# Minibinder design against the eIF3 subunit E PCI domain

The target is the PCI domain of eukaryotic translation initiation factor 3 subunit E from Dictyostelium discoideum.

Target sequence: VYFYNPESRSSLVDLLLEDKYLNAIQTTCPHILRYLAVAIIVNKKKQQSNVFQRILNALVRVVEQEAYVYRDPITQFISSLFVKFNFEDAQAQLILCEKVLKNDFFLNTCVDEFMENARVCVFETYCNILESIDIDMLCKNLRIDPESSEKWIVEAIRNTRFSAKIDSANNQIKMFTQHN

Starting binder: SSEEEDKRLLREAFFSYVYFTHGETKEGYKKALKVAEEILKRVKDEKNKNFIRRLIEFLKKKIQ

Backbone model:
């Protein structure tokens, strides 16, 4: 229900972030964490960037607290990307995420949106860390169709708060400033 | 109202599914199936019934 209706996804995130459900995750049912993480990522575009970042930081804290008890590809992707900045591991986990989502009754409707928003998260993390991004490396790591890569990159830059431009001569994305 | 009761039942079906099926055991799938079948009896809206029937079919395939 919540994952089948885009408007219900925001309600699900709000519900699961309530203290009593966070307590349930930490004490009795840590596997709810998979569904919370997916709902947060899928709901990314409905949130202002600073609101999304606060919610994401809260998720990261819970993922790290439960790491010794609960591990799955989605929580591993979150940890690898946002805590360890290990892009190779994050990519490997993201491939496994697609399988997990496709095989779940509730999450199978969210696969494409999750994967796309996750790729945007990886791109934004690259933008925070790197002065320039090799476009071939980016497309390989995010499994972006080479035929549509320029369009994807333009859209990703437009939808982010980063000041970036494509340097076609050097096949790179150049960063200028970080914003708020 | 019957809409609010159906929403509660669908939420219950979701949490039951998550709780029992995470371990990917046949015992877990069977427990989730039993709960889903009881929820189907109580759900009133036909769209929500069809959703629960799809959940039941999914769980039966996992037990197979």
């Amino acid at each position: 229900v919540y994952f089948y209706n885009p408007e219900s996804r925001s309600s699900l995130v709000d519900l699961l972030l309530e203290d009593k459900y966070l307590n349930a995750i930490q004490t009795t049912c840590p596997h709810i964490l998979r569904y919370l993480a997916v709902a947060i990522i899928v709901n990314k575009k409905k949130q202002q960037s600073n609101v999304f970042q606060r919610i994401l930081n809260a998720l990261v804290r819970v993922v790290e607290q439960e790491a010794y008890v609960y591990r799955d590809p989605i929580t591993q992707f979150i940890s690898s990307l946002f805590v360890k900045f290990n892009f190779e591991d994050a990519q490997a986990q993201l491939i496994l995420c697609e399988k997990v989502l496709k095989n779940d009754f509730f999450l199978n409707t969210c696969v494409d949106e999750f994967m796309e928003n996750a790729r945007v998260c990886v791109f934004e993390t690259y933008c925070n860390i790197l002065e320039s991004i090799d476009i071939d490396m980016l497309c390989k790591n995010l499994r972006i169709d080479p035929e549509s890569s320029e369009k994807w990159i333009v859209e990703a830059i437009r939808n982010t708060r980063f000041s970036a431009k494509i340097d076609s001569a050097n096949n790179q994305i150049k960063m200028f400033t970080q914003h708020n | 109202s019957s809409e609010e009761e159906d929403k509660r039942l669908l939420r219950e079906a979701f949490f039951s599914y998550v709780y029992f099926t995470h371990g990917e055991t046949k015992e877990g799938y069977k427990k989730a199936l039993k709960v889903a079948e009881e929820i189907l009896k109580r759900v009133k809206d036909e769209k929500n019934k069809n959703f629960i029937r799809r959940l039941i079919e999914f769980l039966k395939k996992k037990i197979q």

All structures and outcomes here are computed predictions, and none has been tested experimentally.

## The target's F105 and N-terminal residues

What does R54I, in the binder's third helix, do to the starting design?

Result: Predicted binding is about the same. Isoleucine rests against target F105 as arginine did, suggesting that this contact needs no positive charge. Binder F15 also picks up target Y21, without evident benefit. The starting design remains the parent sequence.

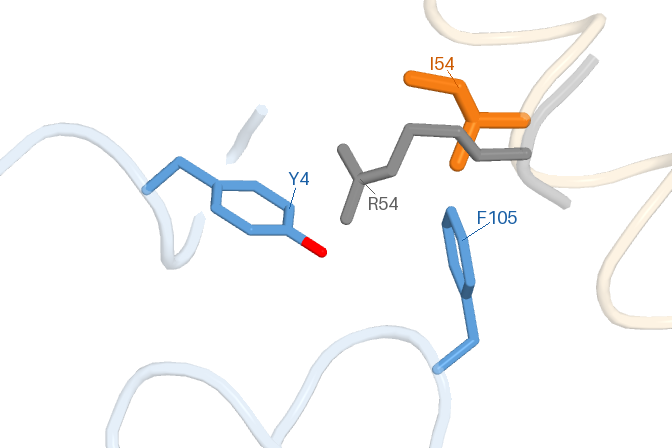
R54I near target Y4 and F105, with the old side chain in gray, the new one in orange and target residues in blue. Only one of the repeated predictions is pictured each time, with dashes for its possible hydrogen bonds; some don't hold up in repeat predictions, and the text doesn't count them.

How does L10E, in the first helix, compare?

Result: This design is superior by the score and becomes the parent sequence. Leucine lay against target V1, whereas glutamate only grazes it. Binder F15 again reaches target Y21, but that also happened with R54I, so the contacts do not explain the gain.

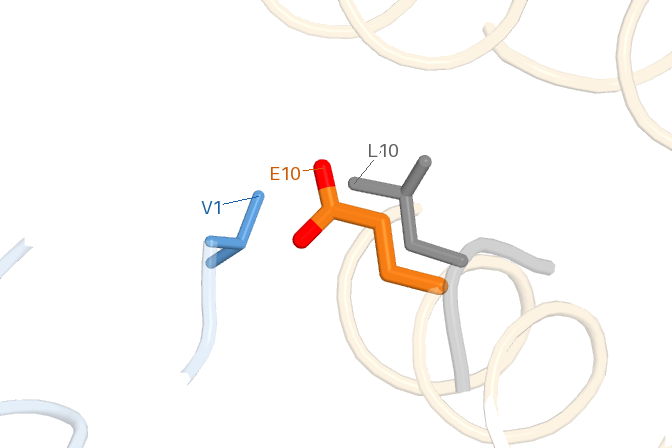
L10E beside target V1.

What follows from E10I/R11M/F58R?

Result: Predicted binding is much weaker, and the mutations are dropped. In the first helix, I10 settles on target Y2, while position 11 trades target L15 for L12. In the third helix, R58 keeps target F105, gives up D104 and hydrogen-bonds to the backbone of N103.

Meanwhile, binder Y17 loses its contact with target D104, including a hydrogen bond, and its bond to the F105 backbone. Disturbing these interactions is a plausible cause, although no single mutation can be blamed.

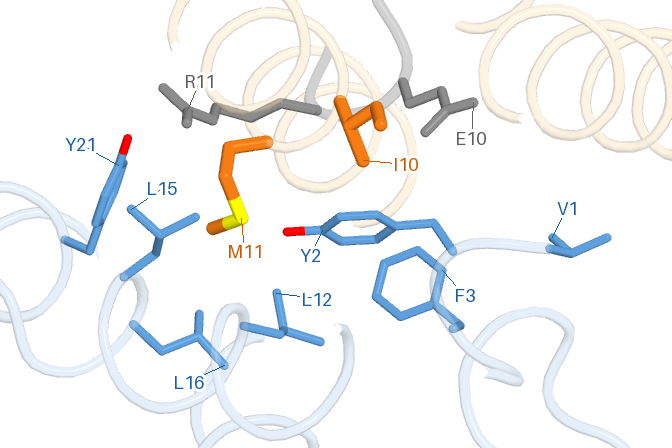
R11M and E10I among target V1, Y2, F3, L12, L15, L16 and Y21.

What happens when F51W/F58W enlarges two rings on the third helix?

Result: Predicted binding is stronger, and both mutations enter the parent sequence. W51 keeps the phenylalanine's contacts with target V1, F105 and F106 but leaves Y4. W58 lies against target D104 and F105, as F58 did, and binder H22 gains a hydrogen bond to target H31. The broader rings may cover the target's aromatic loop more fully, but their separate contributions are unknown.

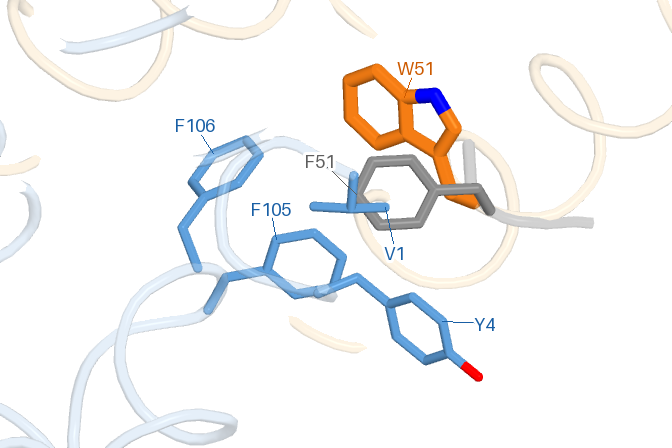
F51W with target V1, Y4, F105 and F106.

## The first helix and its flanks

How does the binder respond to F15M/Y17W?

Result: The design is far inferior by the score and is set aside. M15 retains target Y21 and I32 but loses L16. W17 still touches target D104, F105 and F106 and adds Y35, yet it makes neither of the tyrosine's hydrogen bonds, to D104 and to the F105 backbone. Binder W58 also loses target D104.

A tyrosine hydroxyl can both donate and accept hydrogen bonds, which tryptophan cannot reproduce. That difference may matter here, though the reduced packing at position 15 could also contribute.

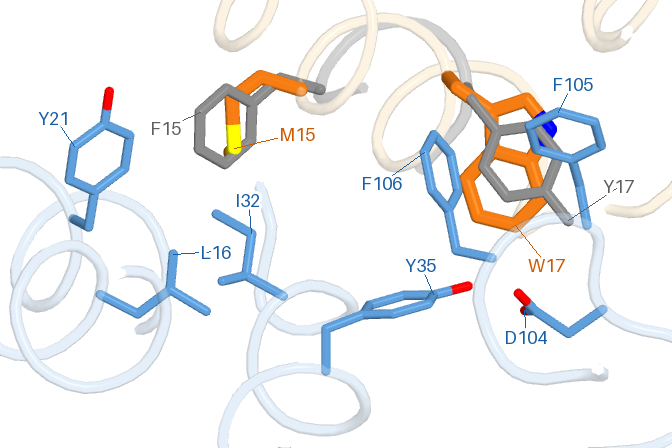
Y17W and F15M with target L16, Y21, I32, Y35, D104, F105 and F106.

What is the effect of R11Y/R54L?

Result: Predicted binding is weaker, so the parent sequence stands. Y11 keeps the arginine's contact with target L15 and adds both packing and a hydrogen bond with Y2. L54 stays on target F105. Since isoleucine was tolerated at 54, suspicion falls on R11Y, but the contacts show no clear defect. An extra hydrogen bond does not guarantee an improvement.

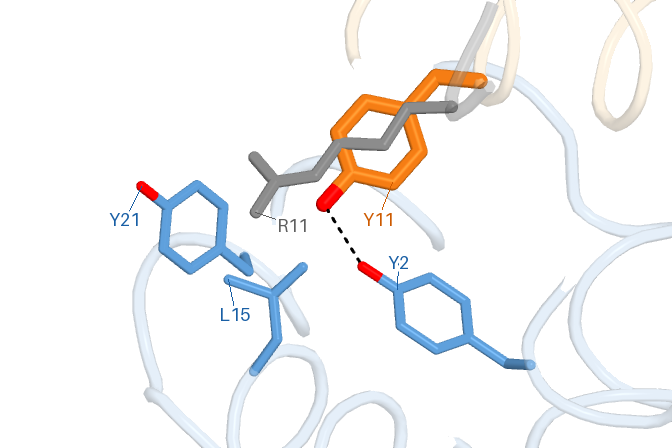
R11Y near target Y2, L15 and Y21.

Where does F20Y/H22A/G23E, at the end of the first helix and in the following loop, leave the design?

Result: It is superior by the score, and all three mutations are carried forward. A22 still touches target H31, though without the histidine's hydrogen bond. Positions 20 and 23 make no lasting target contact before or after, while binder Y17 gains target Y35.

The benefit may arise within the binder, since alanine favors helices and replacing glycine restricts a loop's motion. The mutations came together, so none can take the credit.

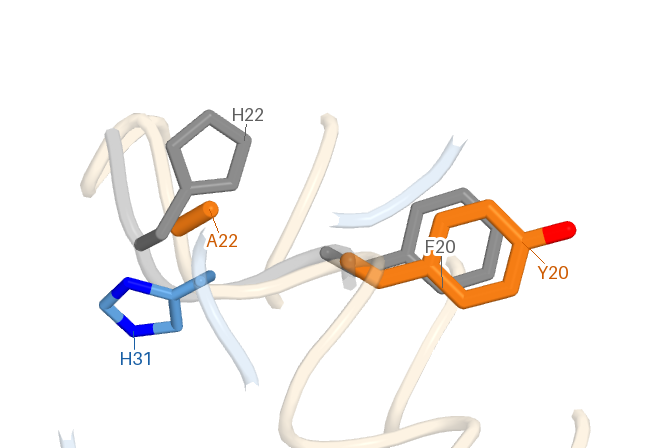
H22A and F20Y, with target H31.

What does R54W do in this new parent sequence?

Result: The score is essentially unchanged, and R54 is retained. Tryptophan meets only target F105, just as arginine did. With isoleucine also neutral, this position appears to tolerate very different shapes.

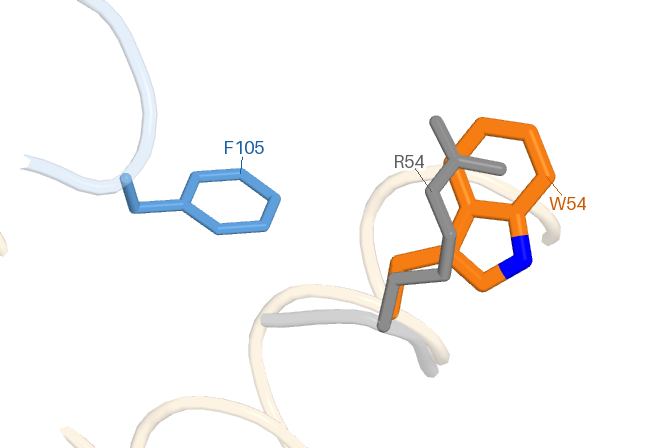
R54W next to target F105.

## The aromatic side chains and their neighbors

How does F15W/W51F/R54M fare?

Result: This design is inferior by the score and is not kept. W15 holds target L16, Y21 and I32 but loses L15, and neighboring binder F14 loses target L12. F51 keeps the tryptophan's partners and regains target Y4, M54 stays on target F105, and binder R11 adds target Y2.

The larger ring at 15 may fit the target's hydrophobic helices less well, but the other two mutations prevent a firm assignment.

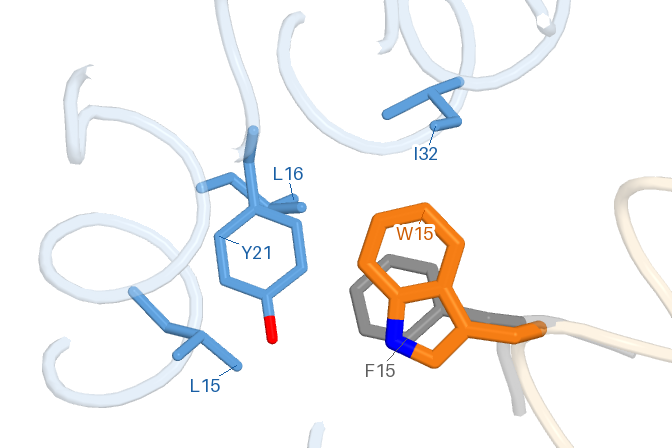
F15W against target L15, L16, Y21 and I32.

What comes of E10T/F14P/Y17F, all in the first helix?

Result: Predicted binding is far weaker, and the design is discarded. The binder can no longer be placed reliably on the target, so its new contacts cannot be read. In the parent sequence, E10 touches target Y2, F14 spans Y2, L12, Y35 and F106, and Y17 hydrogen-bonds to the D104–F105 loop.

Proline removes the ring at 14 and tends to break a helix, while phenylalanine at 17 lacks the hydroxyl. Either could account for the loss.

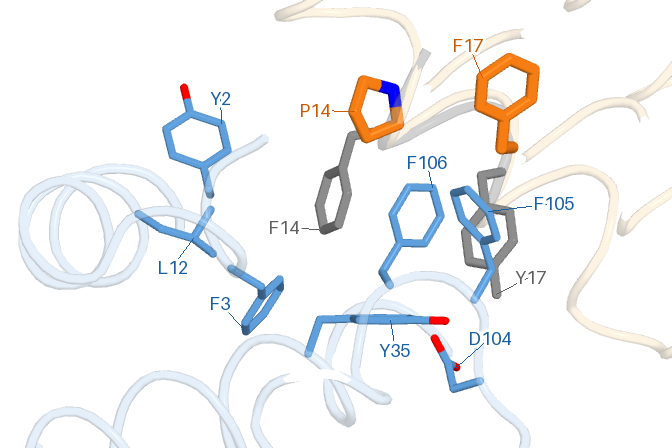
Y17F and F14P with target Y2, F3, L12, Y35, D104, F105 and F106.

What if E10L/W51F/W58F restores three starting residues?

Result: Predicted binding changes little, and the parent sequence is kept. L10 only brushes target V1 and Y2, where glutamate rested on Y2. F51 keeps target V1, F105 and F106, and F58 adds N103 to D104 and F105. Binder F14 loses target L12.

These reversions undo two earlier gains at no clear cost. The value of E10 and the tryptophans may therefore depend on the rest of the sequence, including positions 20, 22 and 23.

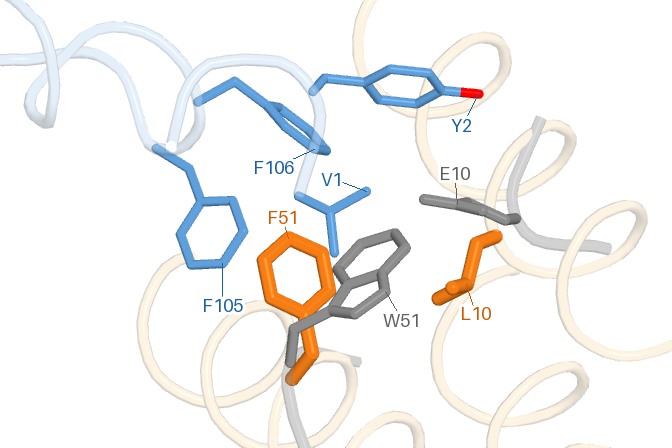
W51F and E10L near target V1, Y2, F105 and F106.

What does F14W do on its own?

Result: The design is far inferior by the score, so F14 stays. Tryptophan keeps target Y35 and F106 but leaves Y2 and L12 for L16, Y21 and I32, all partners of binder F15. In turn, F15 loses target L15, L16 and Y21 and shifts toward C29.

The larger ring appears to displace its neighbor. Because this is a single mutation, it gives the clearest evidence that side-chain size matters at this hydrophobic patch.

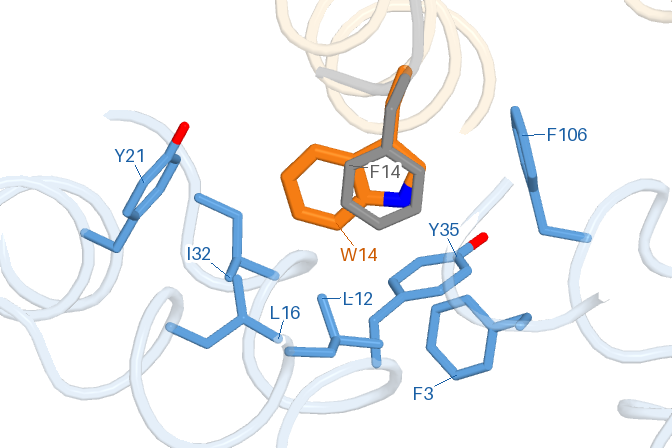
F14W among target F3, L12, L16, Y21, I32, Y35 and F106.

## Around the target's N103–F106 loop and H31

How does E10T/E38Y/L55F compare with the parent sequence?

Result: The two are about level by the score, and the mutations are not adopted. T10 replaces glutamate's packing on target Y2 with hydrogen bonds, one involving backbone. Position 38, in the second helix, has no persistent target contact either way. In the third helix, F55 adds target F106 to leucine's contact with F105.

Against these additions, binder F14 loses target L12, and binder Y17 loses target Y35 and its bond to the F105 backbone.

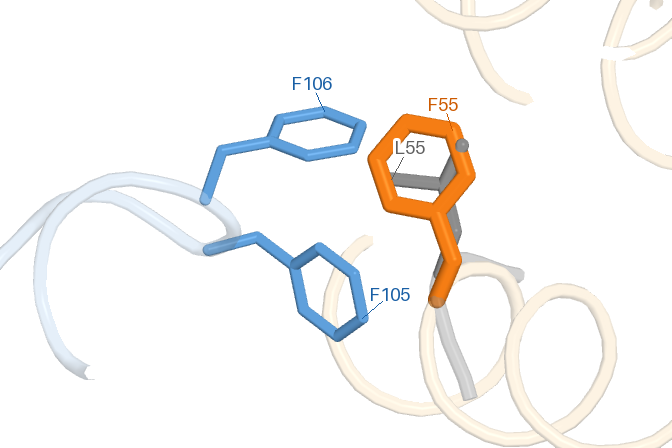
L55F with target F105 and F106, in the triple mutant.

And what does L55F do alone?

Result: Predicted binding is again about the same, and L55 is kept. The ring reaches target F105 and F106, and binder F14 and Y17 suffer the same losses as before, which ties those changes to L55F. The added packing may simply offset them. Y17 keeps its bond to target D104, hinting that this is the more important of its two hydrogen bonds.

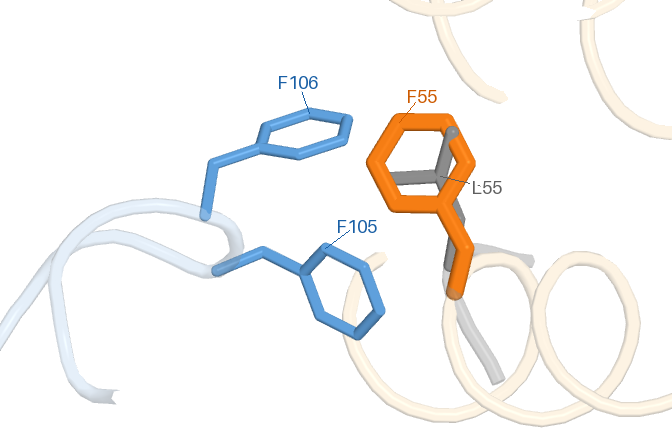
L55F alone, beside target F105 and F106.

What is the outcome of A22E/L55M?

Result: There is no clear change in the score, and the parent sequence stands. E22 touches target H31 as alanine did, and M55 extends from target F105 to F106. Binder K62 gains a hydrogen bond to target N103, while binder W51 loses target F105. Contacts again seem to be redistributed without a net gain.

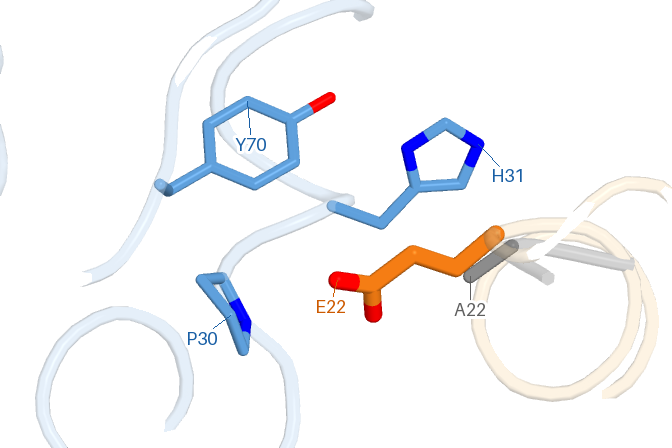
A22E near target P30, H31 and Y70.

## What the target wants from a binder

The best design carries L10E/F20Y/H22A/G23E/F51W/F58W. It is far superior to the starting design by the score, and its interface is predicted with confidence.

Best design: SSEEEDKRLEREAFFSYVYYTAEETKEGYKKALKVAEEILKRVKDEKNKNWIRRLIEWLKKKIQ

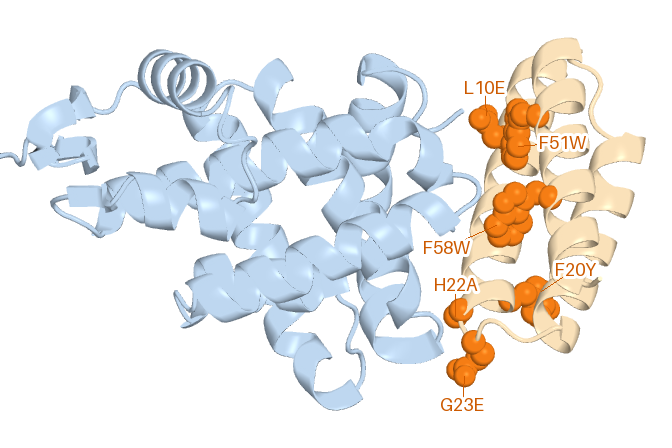
The whole complex, with the target in pale blue, the binder in pale orange and side chains that differ from the start as orange spheres.

The predictions favor a first helix that presents phenylalanines at 14 and 15 to the hydrophobic surface formed by target L12, L15, L16, Y21, I32 and Y35. Binder V18 and Y19, never varied, extend this contact toward target H31 and C29. Position 17 appears to need tyrosine, which lies against target F105 and F106 and hydrogen-bonds to D104.

On the third helix, the predictions support aromatic rings at 51 and 58 and a hydrophobic residue at 55, all around target F105. Tryptophans helped at 51 and 58, though phenylalanines later did about as well. Positions 10 and 54 accept varied side chains, and Y20, A22 and E23 are favored as a group.

The predictions argue most directly against enlarging F14 to tryptophan. Proline at 14, arginine at 58 and replacements of R11, F15 or Y17 appeared only in inferior designs with several mutations, so they warrant caution without being individually ruled out. Preserving the fit of F14, F15 and Y17 looks more valuable than adding contacts around them.